# Shaping a minibinder against an AraC effector-binding domain

Our target is a bacterial AraC effector-binding domain-containing protein: MDLKRQQIDAFTVAGLRVRTTNATEHQPETAKIGPMWGRFFGEELAESIPGKSANSPIYGVYSAYESDASGEFDITAGVAVNAPTKDFESVLIEAGEYLVFEAQGPLPDAVISTWGKIWKFFEENPQIQRRYVTDFEAYTGPESVSVCIGVR

Our starting binder has 80 residues: MSEYMRFYEEQMEQYEKLYERVDVRLKRLTGKPLKDFTFDDLQAFASGNLTEEQRELIEDLFQLMAMHAMLKAYEARRQQ

Computed backbone of the complex, before any changes:
């Protein structure tokens, strides 16, 4: 997989948001990410959110980090929008440089393997610093995902 | 030391149980194993009115991804 450093302009994602931790997500009775995505698809939000940008991928946006990956964070399931509406949560993807990790293939393997490469990359390259402001998954094609990690 | 291995093994076991449960249900509902199930398949699966069972499958699929991402972080830190 080729790793690319890319400047990304700011944009807004609207959808459903939860606040959680990795520890919370390992407990089925308290996990929040699965139910959020279940609602997102069950209510057909990818097609019904007002102001959806043409050809928007579905996004999973990580934001509002308490500290780093070990603390609380928000995740938003949504689509890119021209303007927020009152009925949906929104998050601003900050403009800046991102490392783009791409994968193709079946779920969940494409997403999981990509995060595995991300964790290993930053452990092996401590000189490259994550910003911990916004990071996101973008489902860019029928079997493709990009995971974009904000860096300094 | 062995505490890290026990935690990892316990969480991997829970992940594997969930994976098998999702895989069995997905094969029954769609005819595809999880190893072949793409994002396009997910969008087709989720089109129209979802049954409770279909919604639960989507929830479990995303739970798998969240759980395993944590386990990958643990693996990466072990190499210190």
């Amino acid at each position: 997989m080729d790793l690319k450093r890319q400047q990304i302009d700011a944009f807004t994602v609207a959808g459903l948001r939860v606040r959680t931790t990795n520890a919370t997500e390992h407990q089925p009775e308290t996990a929040k990410i699965g139910p959020m995505w279940g609602r997102f698809f069950g209510e057909e939000l990818a097609e019904s959110i007002p102001g959806k940008s043409a050809n928007s991928p579905i996004y999973g946006v990580y934001s509002a980090y308490e500290s780093d990956a070990s603390g609380e964070f928000d995740i938003t399931a949504g689509v890119a929008v021209n303007a927020p509406t009152k009925d949906f949560e929104s998050v601003l993807i900050e403009a800046g440089e991102y490392l783009v990790f791409e994968a193709q293939g079946p779920l969940p393997d494409a997403v999981i393997s990509t995060w595995g490469k991300i964790w290993k990359f930053f452990e092996e390259n401590p000189q490259i610093q994550r910003r911990y402001v916004t990071d996101f998954e973008a489902y860019t094609g029928p079997e493709s995902v990009s995971v974009c990690i904000g860096v300094r | 030391m062995s505490e890290y291995m026990r935690f990892y093994e316990e969480q991997m076991e829970q992940y594997e149980k969930l994976y098998e449960r999702v895989d069995v249900r997905l094969k029954r509902l769609t005819g595809k194993p999880l190893k072949d199930f793409t994002f396009d398949d997910l969008q087709a699966f989720a089109s129209g009115n979802l049954t409770e069972e279909q919604r639960e499958l989507i929830e479990d699929l995303f739970q798998l991804m969240a759980m395993h991402a944590m386990l990958k972080a643990y693996e990466a830190r072990r190499q210190q």

The site is largely helical. The binder's second helix meets target F41, L107 and the loop around P142, while its third runs past target W37, I112 and W119. Every structure and binding verdict here comes from computation, with nothing measured. We compare each mutant with the baseline, the best design so far.

## Along the third helix

We begin with M70I+Q79N. Binder M70 rests against target N22 and H26, while Q79 grazes target K120 and E124. What the pair does, basically, is leave predicted binding about as it was. I70 keeps the same partners, N79 has no lasting contact, and binder L71 picks up target H26. We keep the starting design.

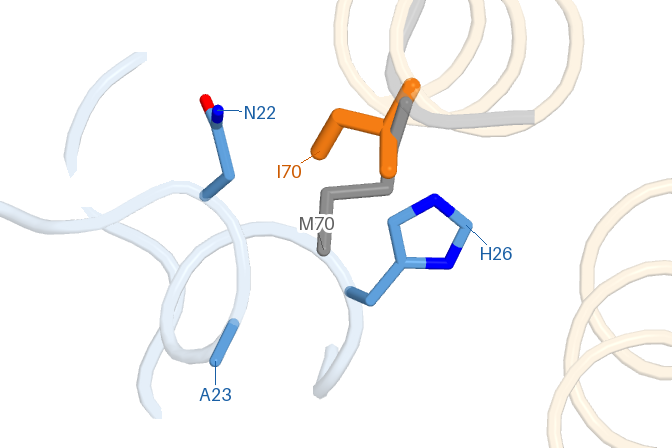
M70I beside target N22, A23 and H26, with the old side chain gray, the new one orange and target residues blue. Here and below, any dashes link polar atoms that lie close in one sampled model; a bond that most other predictions lack is treated as absent in the text.

Next is I58F+R77K. Binder I58 leans on target F41, and R77 just reaches target E123. The binder with these swaps is predicted to underperform the baseline badly. It cannot be placed reliably on the target, so we have no contacts to read. A ring might crowd target F41, but we cannot separate the swaps.

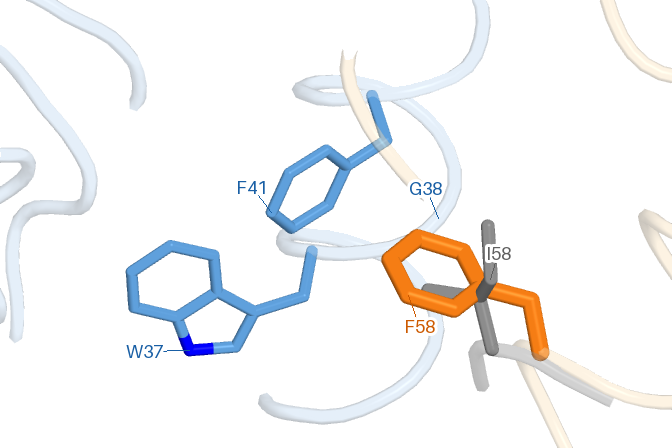
I58F laid onto the earlier design's pose, near target W37, G38 and F41.

Now take M65I, where the methionine touches target P108 and V111. This mutant looks like a better binder than the baseline in the prediction. Isoleucine keeps both partners, while binder A66 gains target I33 and M70 gains target E25 and F73. Perhaps the shorter, branched side chain lets the helix settle closer. We carry M65I forward.

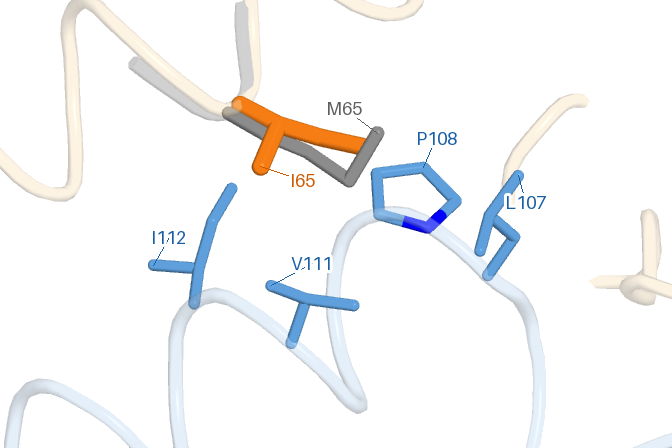
M65I among target L107, P108, V111 and I112.

## Around target F41 and L107

F39L changes a ring that nestles among target F41, I58, L107 and Y139, while its backbone hydrogen-bonds to target P142. The swap yields a binder expected to grip the target far less firmly than the baseline. Leucine keeps that bond but touches only target Y139 and P142, and binder D40 loses its own backbone bond to P142. Leucine probably underfills the pocket.

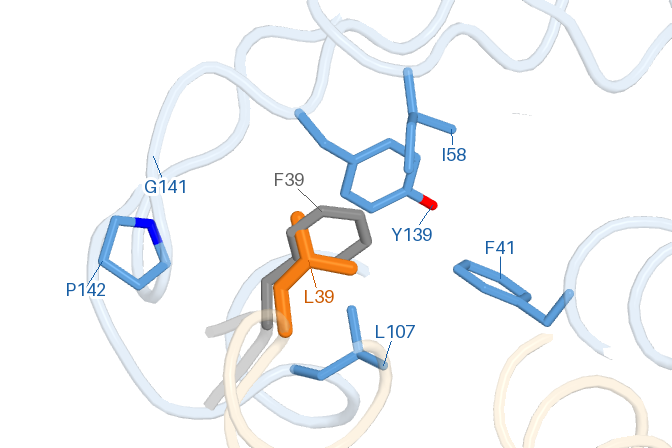
F39L with target F41, I58, L107, Y139 and P142.

In I58L+Q63I, we change the isoleucine against target F41 and a glutamine that skims target P28 and G34. What this does is sharply reduce predicted binding. No dependable bound arrangement emerges. The exact shape of binder I58 may matter, though losing the polar Q63 could also be responsible.

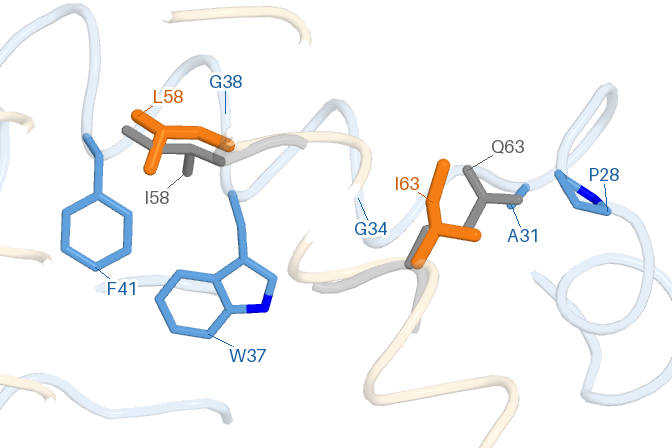
I58L+Q63I near target P28, G34, W37 and F41.

F39M+E75S replaces the pocket ring by target F41 and L107, along with a glutamate that has no stable partner. In the model, this binder falls far short of the baseline. Methionine reaches target L107, Y139 and P142 and keeps the backbone bond, but misses target F41 and I58. S75 stays unengaged. The likelier cause is a flexible chain standing in for a broad ring.

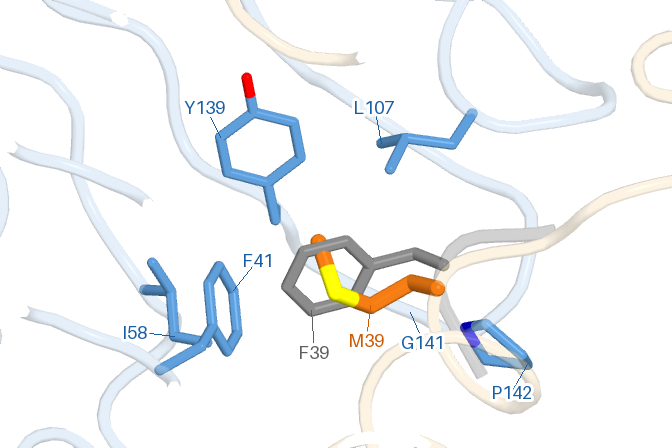
F39M with target F41, I58, L107, Y139 and P142.

Consider I65F+H68F. Binder I65 sits against target P108 and V111, and H68 against target I112. This mutant looks like a worse binder than the baseline, as modelled. F65 shifts to target L107, V111 and I112, F68 stays on I112, and binder L61 loses target L107 and P108. Two phenyl rings a turn apart may be too bulky here.

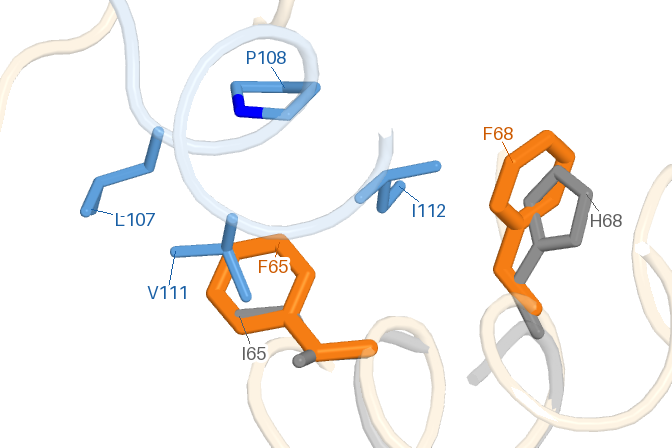
I65F+H68F facing target L107, P108, V111 and I112.

With F7H+F62A, we change binder F7, which brushes target H26, and F62, which lies against target W37 and F41. The result is a much weaker predicted grip than the baseline's, with no trustworthy placement. Stripping a ring from that aromatic cluster is the plausible cause, although F62A is never tested alone.

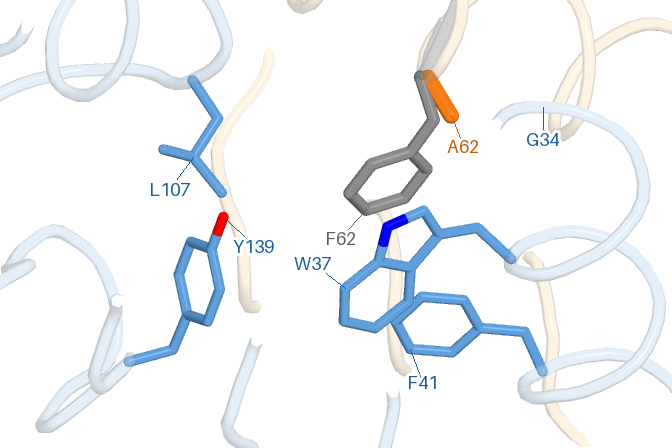
F62A near target W37, F41, L107 and Y139.

## Between target H26 and W119

A66Y+A73M replaces two alanines, which touch target I33 and W119 respectively. What these swaps do, basically, is boost predicted binding. Y66 keeps target I33, reaches target Y62 and I75, and hydrogen-bonds to target E137. M73 stays on target W119, joined by binder M70, and binder R77 forms a salt bridge with target E123. The larger side chains seem to fill unused space. They share the credit, and both join the baseline.

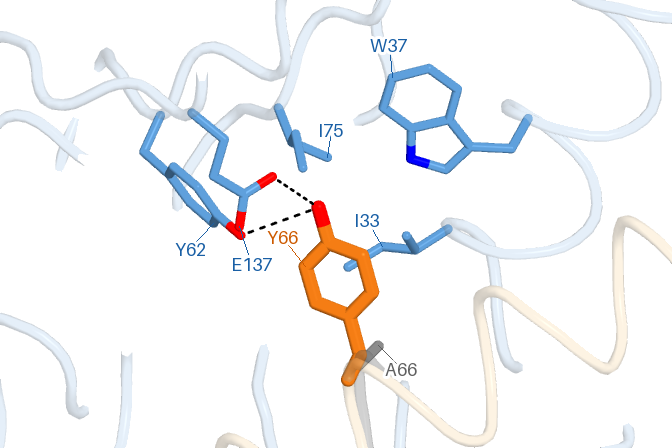
A66Y with target I33, W37, Y62, I75 and E137.

What about A69R? The alanine contacts target W115, and its backbone hydrogen-bonds to target W119. The binder with A69R roughly matches the baseline in predicted binding. Arginine keeps those interactions, adding a hydrogen bond to target Y62 and a salt bridge to target E137. The cost of burying a charge may cancel those gains, and we keep alanine.

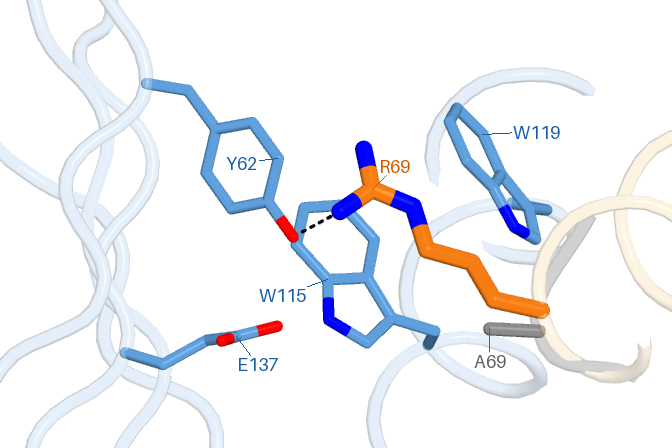
A69R among target Y62, W115, W119 and E137.

On the first helix, Q11Y alters a glutamine lying against target H26. Computationally, this mutant looks neither better nor worse than the baseline. Tyrosine keeps that partner, and binder Q63 gains hydrogen bonds to target E25, but binder F39 loses target F41. These shifts may offset each other, and the baseline stands.

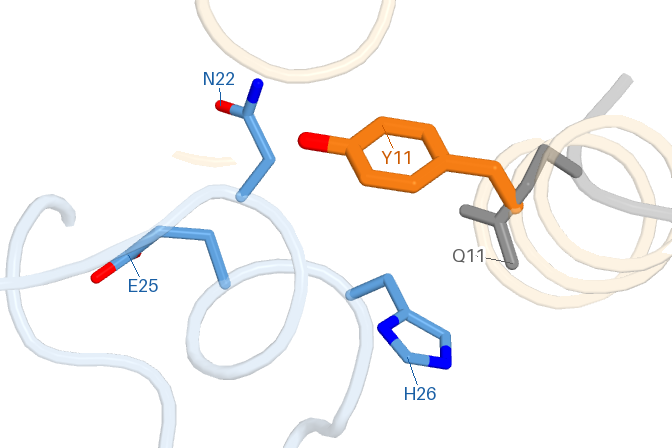
Q11Y beside target N22, E25 and H26.

## The pocket beside target P142

We return to F39L, now with Y66 and M73 present. The ring again starts among target F41, I58, L107 and Y139. The swap yields a binder predicted to hold on less firmly than the baseline. Leucine contacts only target P142, and binder D40 again loses its backbone bond. The gains elsewhere apparently cannot replace the ring.

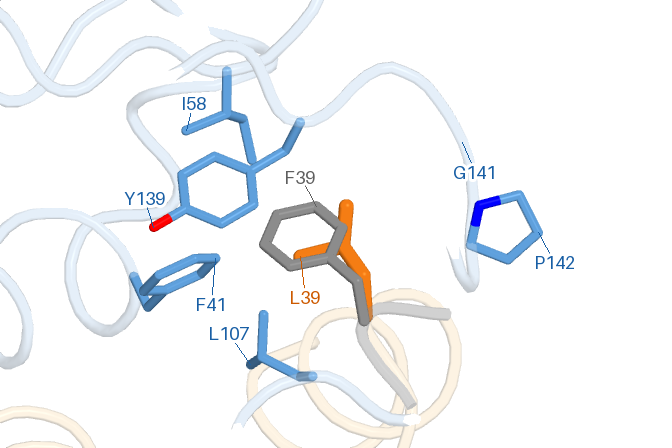
F39L near target F41, I58, L107, Y139 and P142.

Q11Y+F39L combines the swap facing target H26 with the one in that pocket. What the combination does is cut predicted binding steeply. Y11 still meets target H26, while L39 retains only target P142. Binder D40 loses its backbone bond and L42 loses target L107. New hydrogen bonds from binder Q63 seem to be poor compensation for an underfilled pocket.

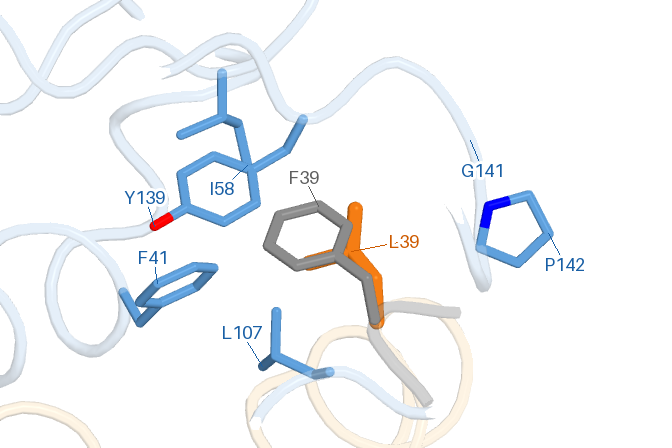
F39L in the double mutant, with target F41, I58, L107, Y139 and P142.

## The binder's loops and target I112

L50I changes a loop leucine that rests on target G42. This binder is expected to be about level with the baseline. Isoleucine makes the same contact, suggesting that either branching pattern fits. We keep leucine.

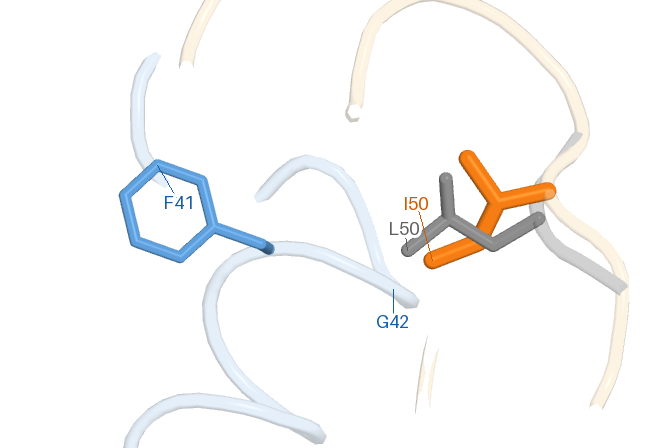
L50I beside target F41 and G42.

H68G removes a side chain that lies against target I112. The mutant looks like a better binder than the baseline in the model. Glycine hardly reaches I112, but binder Y15 now meets it, L61 regains target P108, and Q63 hydrogen-bonds to the backbone of target E25. Glycine usually destabilizes helices, yet removing bulk here may let its neighbors seat better. We carry H68G forward.

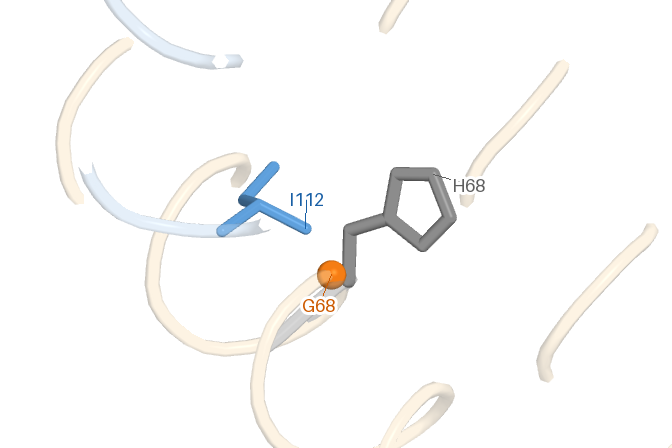
H68G next to target I112.

D36S replaces a loop aspartate in glancing contact with target P106. It yields a binder predicted to grip about as firmly as the baseline. Serine is equally peripheral, so the charge probably matters little, and D36 stays.

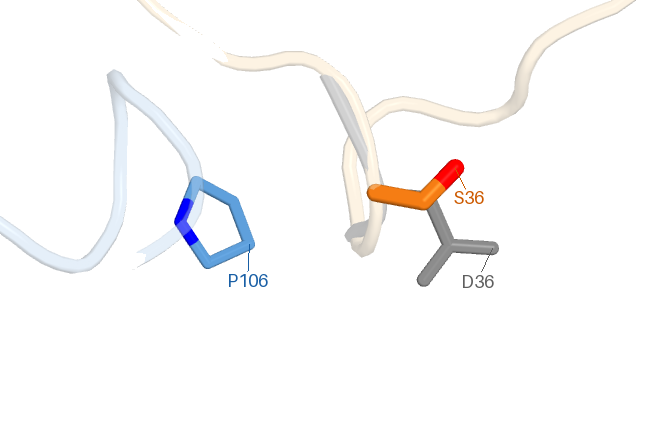
D36S next to target P106.

## The whole interface

The best design carries M65I+A66Y+H68G+A73M: MSEYMRFYEEQMEQYEKLYERVDVRLKRLTGKPLKDFTFDDLQAFASGNLTEEQRELIEDLFQLIYMGAMLKMYEARRQQ

It is predicted to bind far better than the starting design, with a confidently modelled interface.

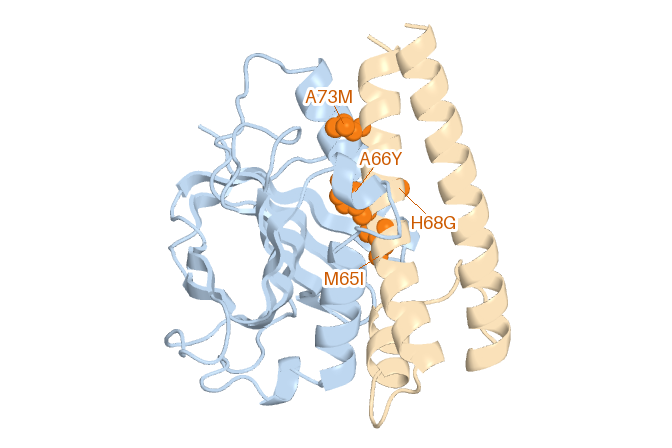
The final complex, with the target pale blue, the binder pale orange and side chains that differ from the start as orange spheres.

So what does this target want? The predictions favor a hydrophobic core around target W37, F41 and L107. Binder F39 is the clearest requirement, since every mutant with leucine or methionine there fares worse. Binder I58 and F62 also look worth preserving, though that evidence comes from paired swaps. Backbone hydrogen bonds frame this core, from binder F37 to target L107 and from F39 and D40 to target P142.

Along the third helix, the predictions favor compact isoleucine at 65, minimal bulk at 68, and the larger tyrosine and methionine together at 66 and 73. In the final model, Y66 still touches target I33 but hydrogen-bonds to target N22, so its polar partner is uncertain. They argue against shrinking the core rings or placing phenylalanines at both 65 and 68, and they show no clear return from extra polar contacts at 69.